Interviewer: The target comes from rat apical endosomal glycoprotein, Mamdc4. Its site spans several strands and adjoining loops, and our binder is a nanobody, numbered sequentially rather than by an antibody scheme.

Target: SHHMATDFETGLGPWTQLEGWTRNFSAGSMVSPAWPHRDHSRNSAYGFFLVSVAKPGTTAVLYSPEFQGSVSYNCSFTFYYYLHGSEANQFQLFVQAQGLNTTQPPVLLRSRHGELGTAWVRDRVNIQSAHPFRILLAGETGPGGFVGLDDLIMSNHCIL

Starting nanobody: DVQLVESGGGLVQAGGSLRLSCAASGFTFSDNWMYWGRQAPGKGREWVSFISRKGTGTAYASSVKGRFTISRDNAKNTLYLQMNNLKPEDTALYYCAKYTEGSYTSEFDYWGQGTQVTVSS

This is the structural model for those sequences.
């Protein structure tokens, strides 16, 4: 079966942005020492990524489509992020159960902040939910900083 | 120790308004996403809204969207919930909460003891 992989080269794919995340590429952007020189998926100044810089001080939010519950712990989400240029950069990953009689609070699985260098960082979470769920990705750029995402990959055990 | 103390609940008629407050201590409030939850009699806990560190990122449960507004004052270490156009189904114990990273369940988040909101018809 297919895994869901989004490299942002042709759009947001199945992800829905509420606000604050923008597709861009390094060579097409205003010059900034904080921006990556290359995206991750194509290792190219012309490859696309998402960036959280639409409005300083605001929180960018992106969410996945609804996935079926996974009780086997085999559903994994792999992602690449870039935090550079400010100690105030923030990135959070939440999972929220869906389809219940009462709305469940999102659960914080990852929180990263500050300055992490000039390389894209790979991370992976294994998602456990007895119920359908969505992933929520939040980013906030500090002054003069950059918060980016690329290559969002759900394993083939994460069923739509 | 993390402490969260809610206030501002009470009895109000349908269509009315209340503003809840949550005083936070024992952690760096401005570094944390916060949320409100509620529990009606005989029901499980229900998420109401969350808010980002600086207060600019918010989301709401569909049952309260457009009527409730979450906000925060980081200088006062206080979280707020403005509740307008209240309905009898909003009757519940309301509590604020602080996230705990990596727990896979909200059960391990920190919660206050709650403040009762009762909406009469």
């Amino acid at each position: 079966s297919h895994h869901m992989a989004t490299d942002f080269e042709t759009g947001l794919g199945p992800w829905t942005q509420l606000e604050g995340w923008t597709r861009n590429f390094s060579a097409g952007s205003m010059v900034s020492p904080a921006w990556p020189h290359r995206d991750h998926s194509r290792n190219s100044a012309y490859g696309f990524f998402l960036v959280s810089v639409a409005k300083p001080g605001t929180t960018a939010v992106l969410y996945s489509p609804e996935f079926q519950g996974s009780v086997s712990y085999n559903c994994s989400f792999t992602f690449y992020y870039y935090l550079h240029g400010s100690e105030a950069n923030q990135f959070q990953l939440f999972v929220q159960a869906q389809g219940l009689n009462t709305t469940q609070p999102p659960v914080l699985l990852r929180s990263r902040h500050g300055e992490l260098g000039t390389a894209w960082v790979r991370d992976r979470v294994n998602i456990q939910s007895a119920h359908p769920f969505r992933i929520l990705l939040a980013g906030e750029t500090g002054p003069g900083g950059f918060v980016g995402l690329d290559d969002l990959i759900m394993s083939n055990h994460c069923i739509l | 120790d993390v402490q969260l103390v809610e206030s501002g609940g009470g009895l109000v008629q349908a269509g009315g308004s209340l503003r809840l407050s949550c005083a936070a201590s024992g952690f760096t409030f401005s570094d944390n996403w916060m949320y409100w939850g509620r529990q009606a009699p005989g029901k499980g806990r229900e998420w109401v809204s969350f808010i980002s560190r600086k207060g600019t990122g918010t989301a709401y449960a569909s049952s309260v969207k457009g009527r409730f507004t979450i906000s925060r004052d980081n200088a006062k270490n206080t979280l707020y919930l403005q509740m307008n156009n209240l309905k009898p189904e909003d009757t519940a114990l309301y509590y604020c909460a602080k996230y705990t990273e990596g727990s896979y369940t909200s059960e391990f988040d920190y919660w206050g003891q709650g403040t009762q909101v009762t909406v009469s018809s």

Designer: Every structure and binding effect here is a computational prediction, not a measurement. Each candidate is built on and compared with the template, the best design so far.

Interviewer: In the binder's CDR3, E101 lies against target R110 and S111, hydrogen-bonds to the S111 backbone and forms a salt bridge with R112. Does E101W hurt or help?

Designer: It hurts predicted binding badly. No reliable pose emerges, so I can only infer that the lost charge or added bulk is responsible.

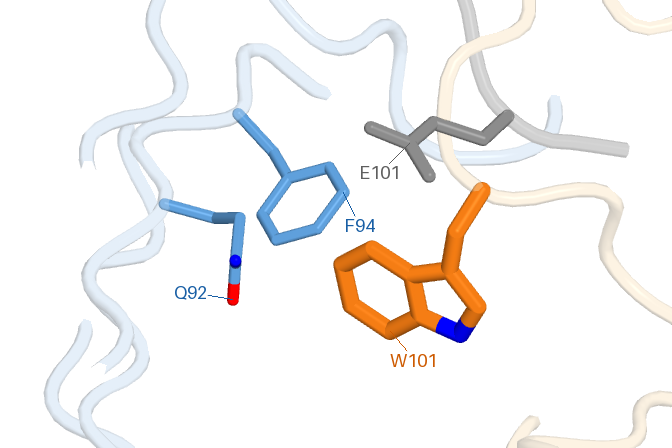
Binder E101W, with the old side chain overlaid in gray, the new one in orange, and target Q92 and F94 in blue. Only one of the repeated predictions is pictured each time, with dashes for its possible hydrogen bonds; the text goes by what most predictions agree on, which may be fewer bonds.

Interviewer: K54, in CDR2, rests against target E140. Is K54G an improvement?

Designer: No, modelled binding is neither better nor worse, so K54 stays. Glycine only grazes target G57 and E140. Binder R53 gains a salt bridge to E140, perhaps offsetting hydrogen bonds lost elsewhere.

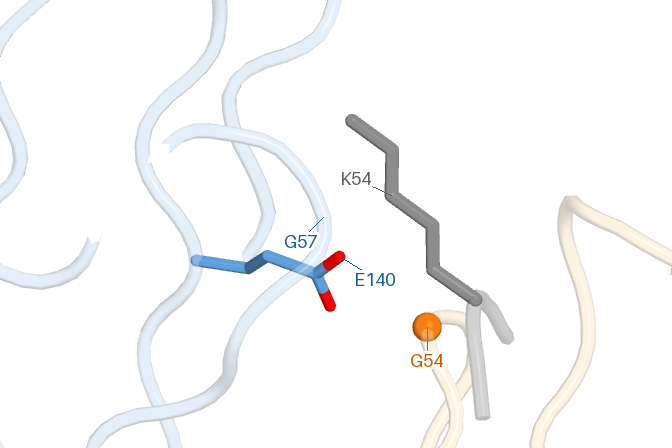
Binder K54G with target G57 and E140.

Interviewer: Back at binder E101, beside target R110, S111 and R112, does E101N weaken or strengthen binding?

Designer: It weakens it in the prediction. Asparagine merely brushes target L108 and S111, the salt bridge disappears, and binder G102 and Y104 lose hydrogen bonds. Since even a small polar replacement suffers, glutamate's charge and reach probably matter.

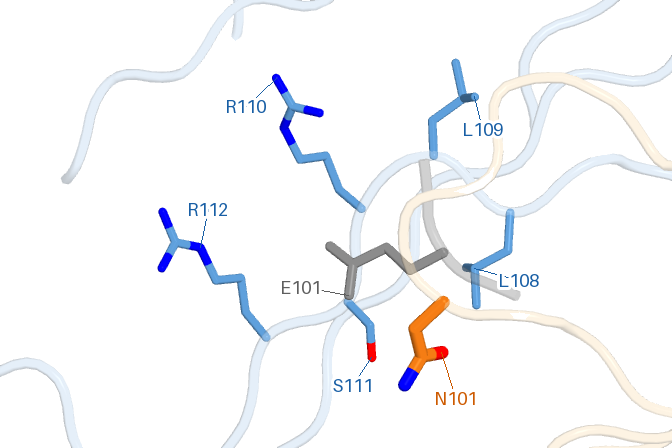
Binder E101N with target L108 through R112.

Interviewer: Is K54S, replacing the lysine against target E140, predicted to be the better binder?

Designer: Yes, slightly, and it becomes the template. Serine hydrogen-bonds to target T59 and the backbone of target G57, though binder Y99 loses a hydrogen bond. A short hydroxyl seems to suit this loop, offering bonds glycine cannot.

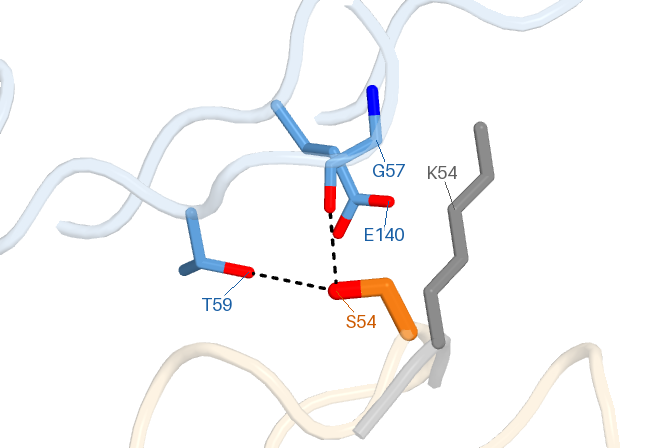
Binder K54S with target G57, T59 and E140.

Interviewer: S106, in CDR3, touches target P105. S106H: good idea or bad?

Designer: Neither, really. Computed binding holds steady, and serine stays. Histidine hydrogen-bonds to the target's P105 backbone and reaches V107, but packing lost by binder W33 and F50 may cancel that.

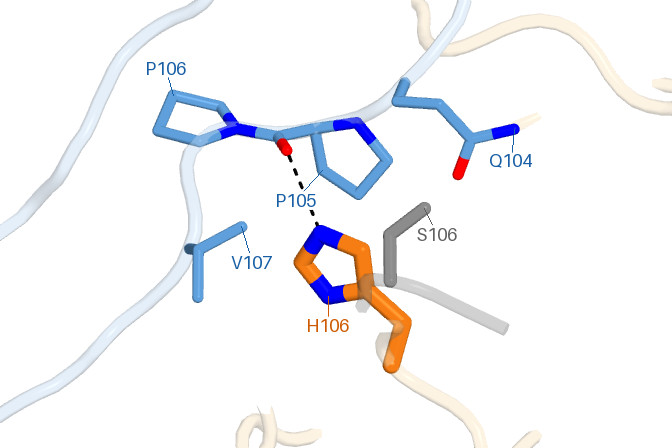
Binder S106H with target Q104 through V107.

Interviewer: R53, in CDR2, leans on target Q90 and hydrogen-bonds to it. Does R53Y hurt or help?

Designer: It hurts predicted binding. Tyrosine still touches Q90 but hydrogen-bonds to target E140 instead. Those contacts don't clearly explain the drop; losing positive charge near E140 might.

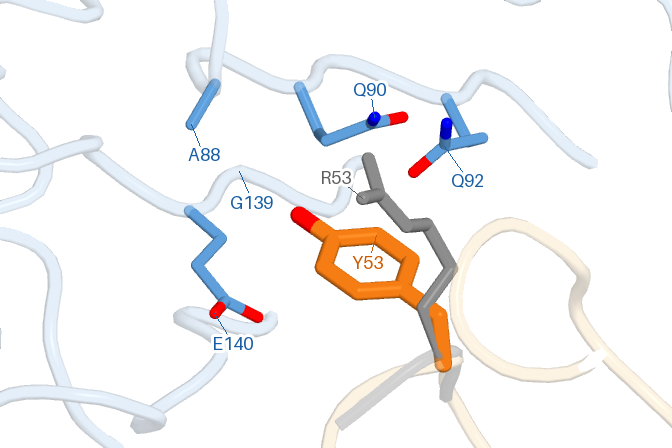
Binder R53Y with target Q90, Q92 and E140.

Interviewer: F50, in CDR2, sits against target P106 and L136. Does F50K improve binding?

Designer: No, it is a large predicted regression, with no trustworthy pose. Burying a charge against those nonpolar side chains is probably costly.

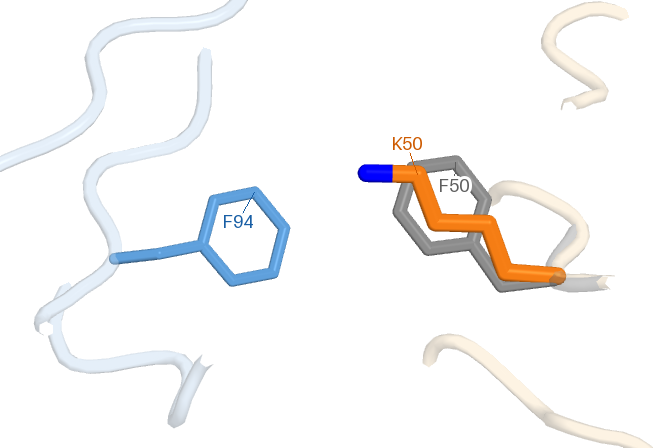
Binder F50K, old and new overlaid, with target F94.

Interviewer: Y35, in CDR1, contacts target P105. Does Y35R weaken or strengthen binding?

Designer: It weakens modelled binding sharply, leaving the binder's placement uncertain. Aromatic rings stack well on proline, and a flexible, charged arginine is presumably a poor substitute.

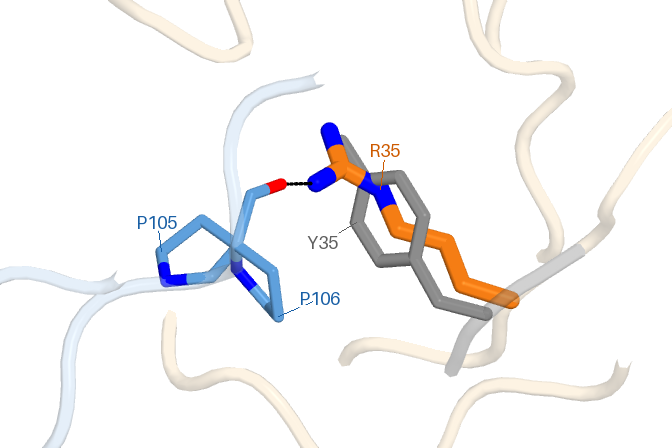
Binder Y35R with target P105 and P106.

Interviewer: G102, in CDR3, makes a backbone-to-backbone hydrogen bond with target L108. Is G102F the better binder?

Designer: No, it is predicted comparable, so glycine stays. Phenylalanine only skims target V107, L108 and L109, and that hydrogen bond is gone. The contacts don't explain why this costs so little.

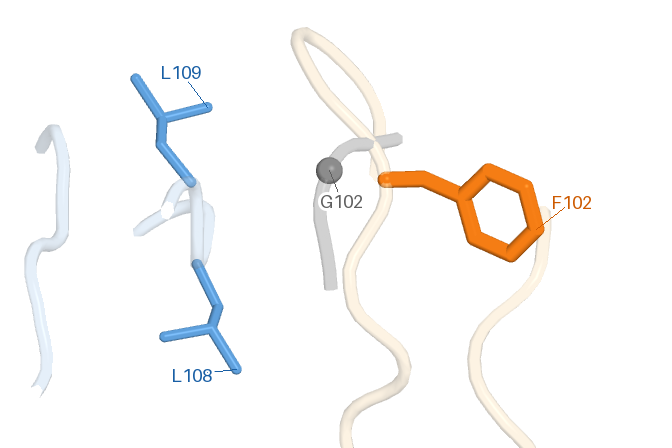
Binder G102F with target L108 and L109.

Interviewer: Binder S106 still touches target P105. Is S106Y a good idea or a bad one?

Designer: A good idea: expected affinity rises, and this candidate becomes the template. Tyrosine covers both target Q104 and P105 without disturbing other contacts, which may explain its advantage over histidine.

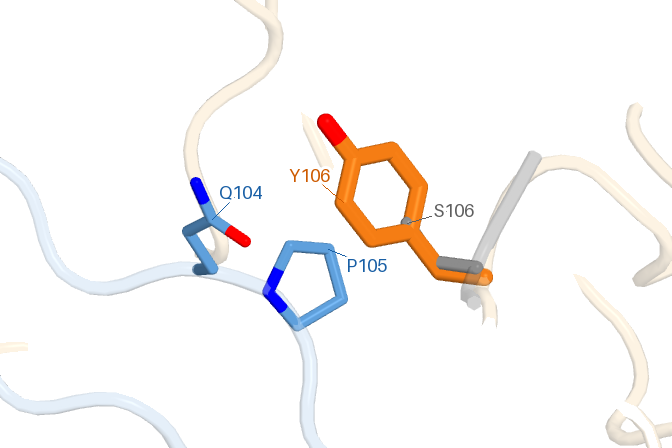
Binder S106Y with target Q104 and P105.

Interviewer: The binder's G57, in CDR2, grazes target T59, while T105, in CDR3, grazes target V107. Do G57D and T105Y together hurt or help?

Designer: They hurt predicted binding severely, and no dependable pose remains. Aspartate may be unwelcome near nonpolar surface, or tyrosine may crowd the interface; this pair cannot tell us which.

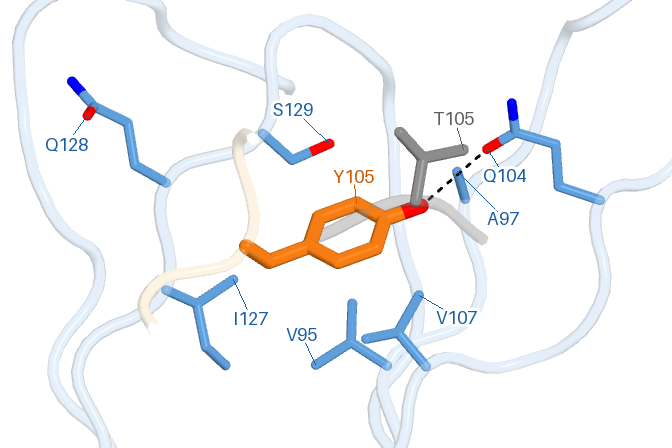
Binder T105Y, old and new overlaid, with target residues including V95, V107 and Q128.

Interviewer: At those same positions, lightly touching target T59 and V107, is G57F with T105I an improvement?

Designer: Yes, a predicted improvement, and both enter the template. Binder F57 spreads over target L18, T59, V61 and L136, while I105 makes no lasting contact. Covering that largely hydrophobic patch is a plausible reason, but neither replacement is tested alone.

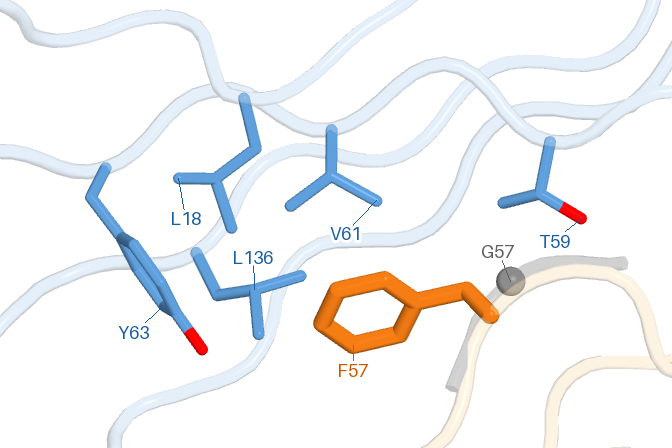
Binder G57F with target L18, T59, V61, Y63 and L136.

Interviewer: W33, in CDR1, contacts target T59, F94 and A138 and hydrogen-bonds to Q92. Y99, in CDR3, contacts target F94, P106 and L108 and bonds to the P106 backbone. Does W33M with Y99W weaken or strengthen binding?

Designer: It weakens computed binding greatly, with no credible pose. The fit around target F94 probably depends on ring shape and hydrogen bonding, though either replacement could be responsible.

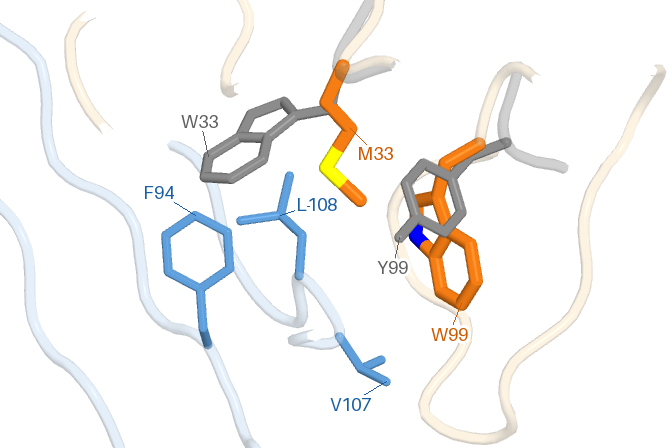
Binder W33M and Y99W, old and new overlaid, with target F94, V107 and L108.

Interviewer: Binder F50 now rests on target F94 and P106, and binder Y106 on target Q104 and P105. Does F50M with Y106E make the better binder?

Designer: No, it is predicted comparable, and the template stands. Methionine keeps both contacts, suggesting that nonpolar character suffices there. Glutamate finds no stable partner, and why losing tyrosine's packing brings no net penalty is unclear.

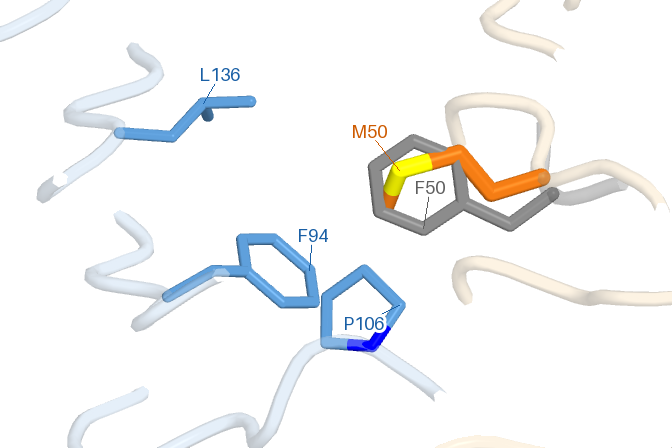
Binder F50M with target F94, P106 and L136.

Interviewer: Which candidate ranks highest overall?

Designer: The one carrying K54S, G57F, T105I and S106Y. It is predicted to bind far better than the start, with a confidently modelled interface.

Its sequence: DVQLVESGGGLVQAGGSLRLSCAASGFTFSDNWMYWGRQAPGKGREWVSFISRSGTFTAYASSVKGRFTISRDNAKNTLYLQMNNLKPEDTALYYCAKYTEGSYIYEFDYWGQGTQVTVSS

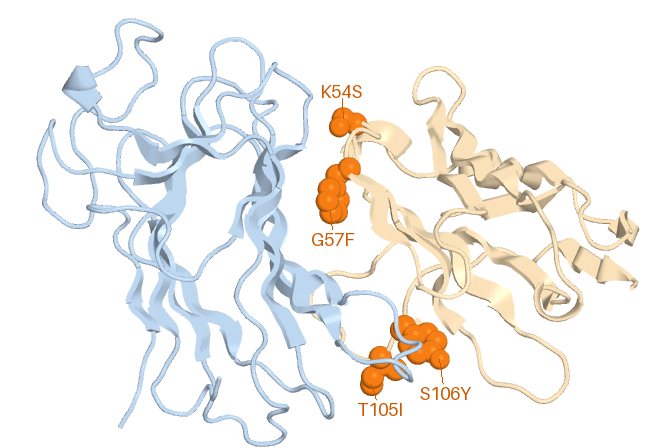
The final complex, with the target pale blue, the binder pale orange, and side chains that differ from the start as orange spheres.

Interviewer: What does this target want from a binder?

Designer: The predictions favor an aromatic core, with binder W33, Y35, W47, F50 and Y99 covering target F94, P105 and P106. Methionine at binder position 50 appears tolerable, at least alongside Y106E. Binder Y106 extends the packing to target Q104, and binder F57, tested only with I105, covers the patch around target L18 and V61.

Around that core, they favor specific polar partners: binder E101 for target R112, binder R53 near target Q90 and E140, and a small hydroxyl at binder position 54 for target G57 and T59. They argue against losing the charge at binder 53 or 101, putting positive charge at 35 or 50, and the pairs G57D with T105Y and W33M with Y99W.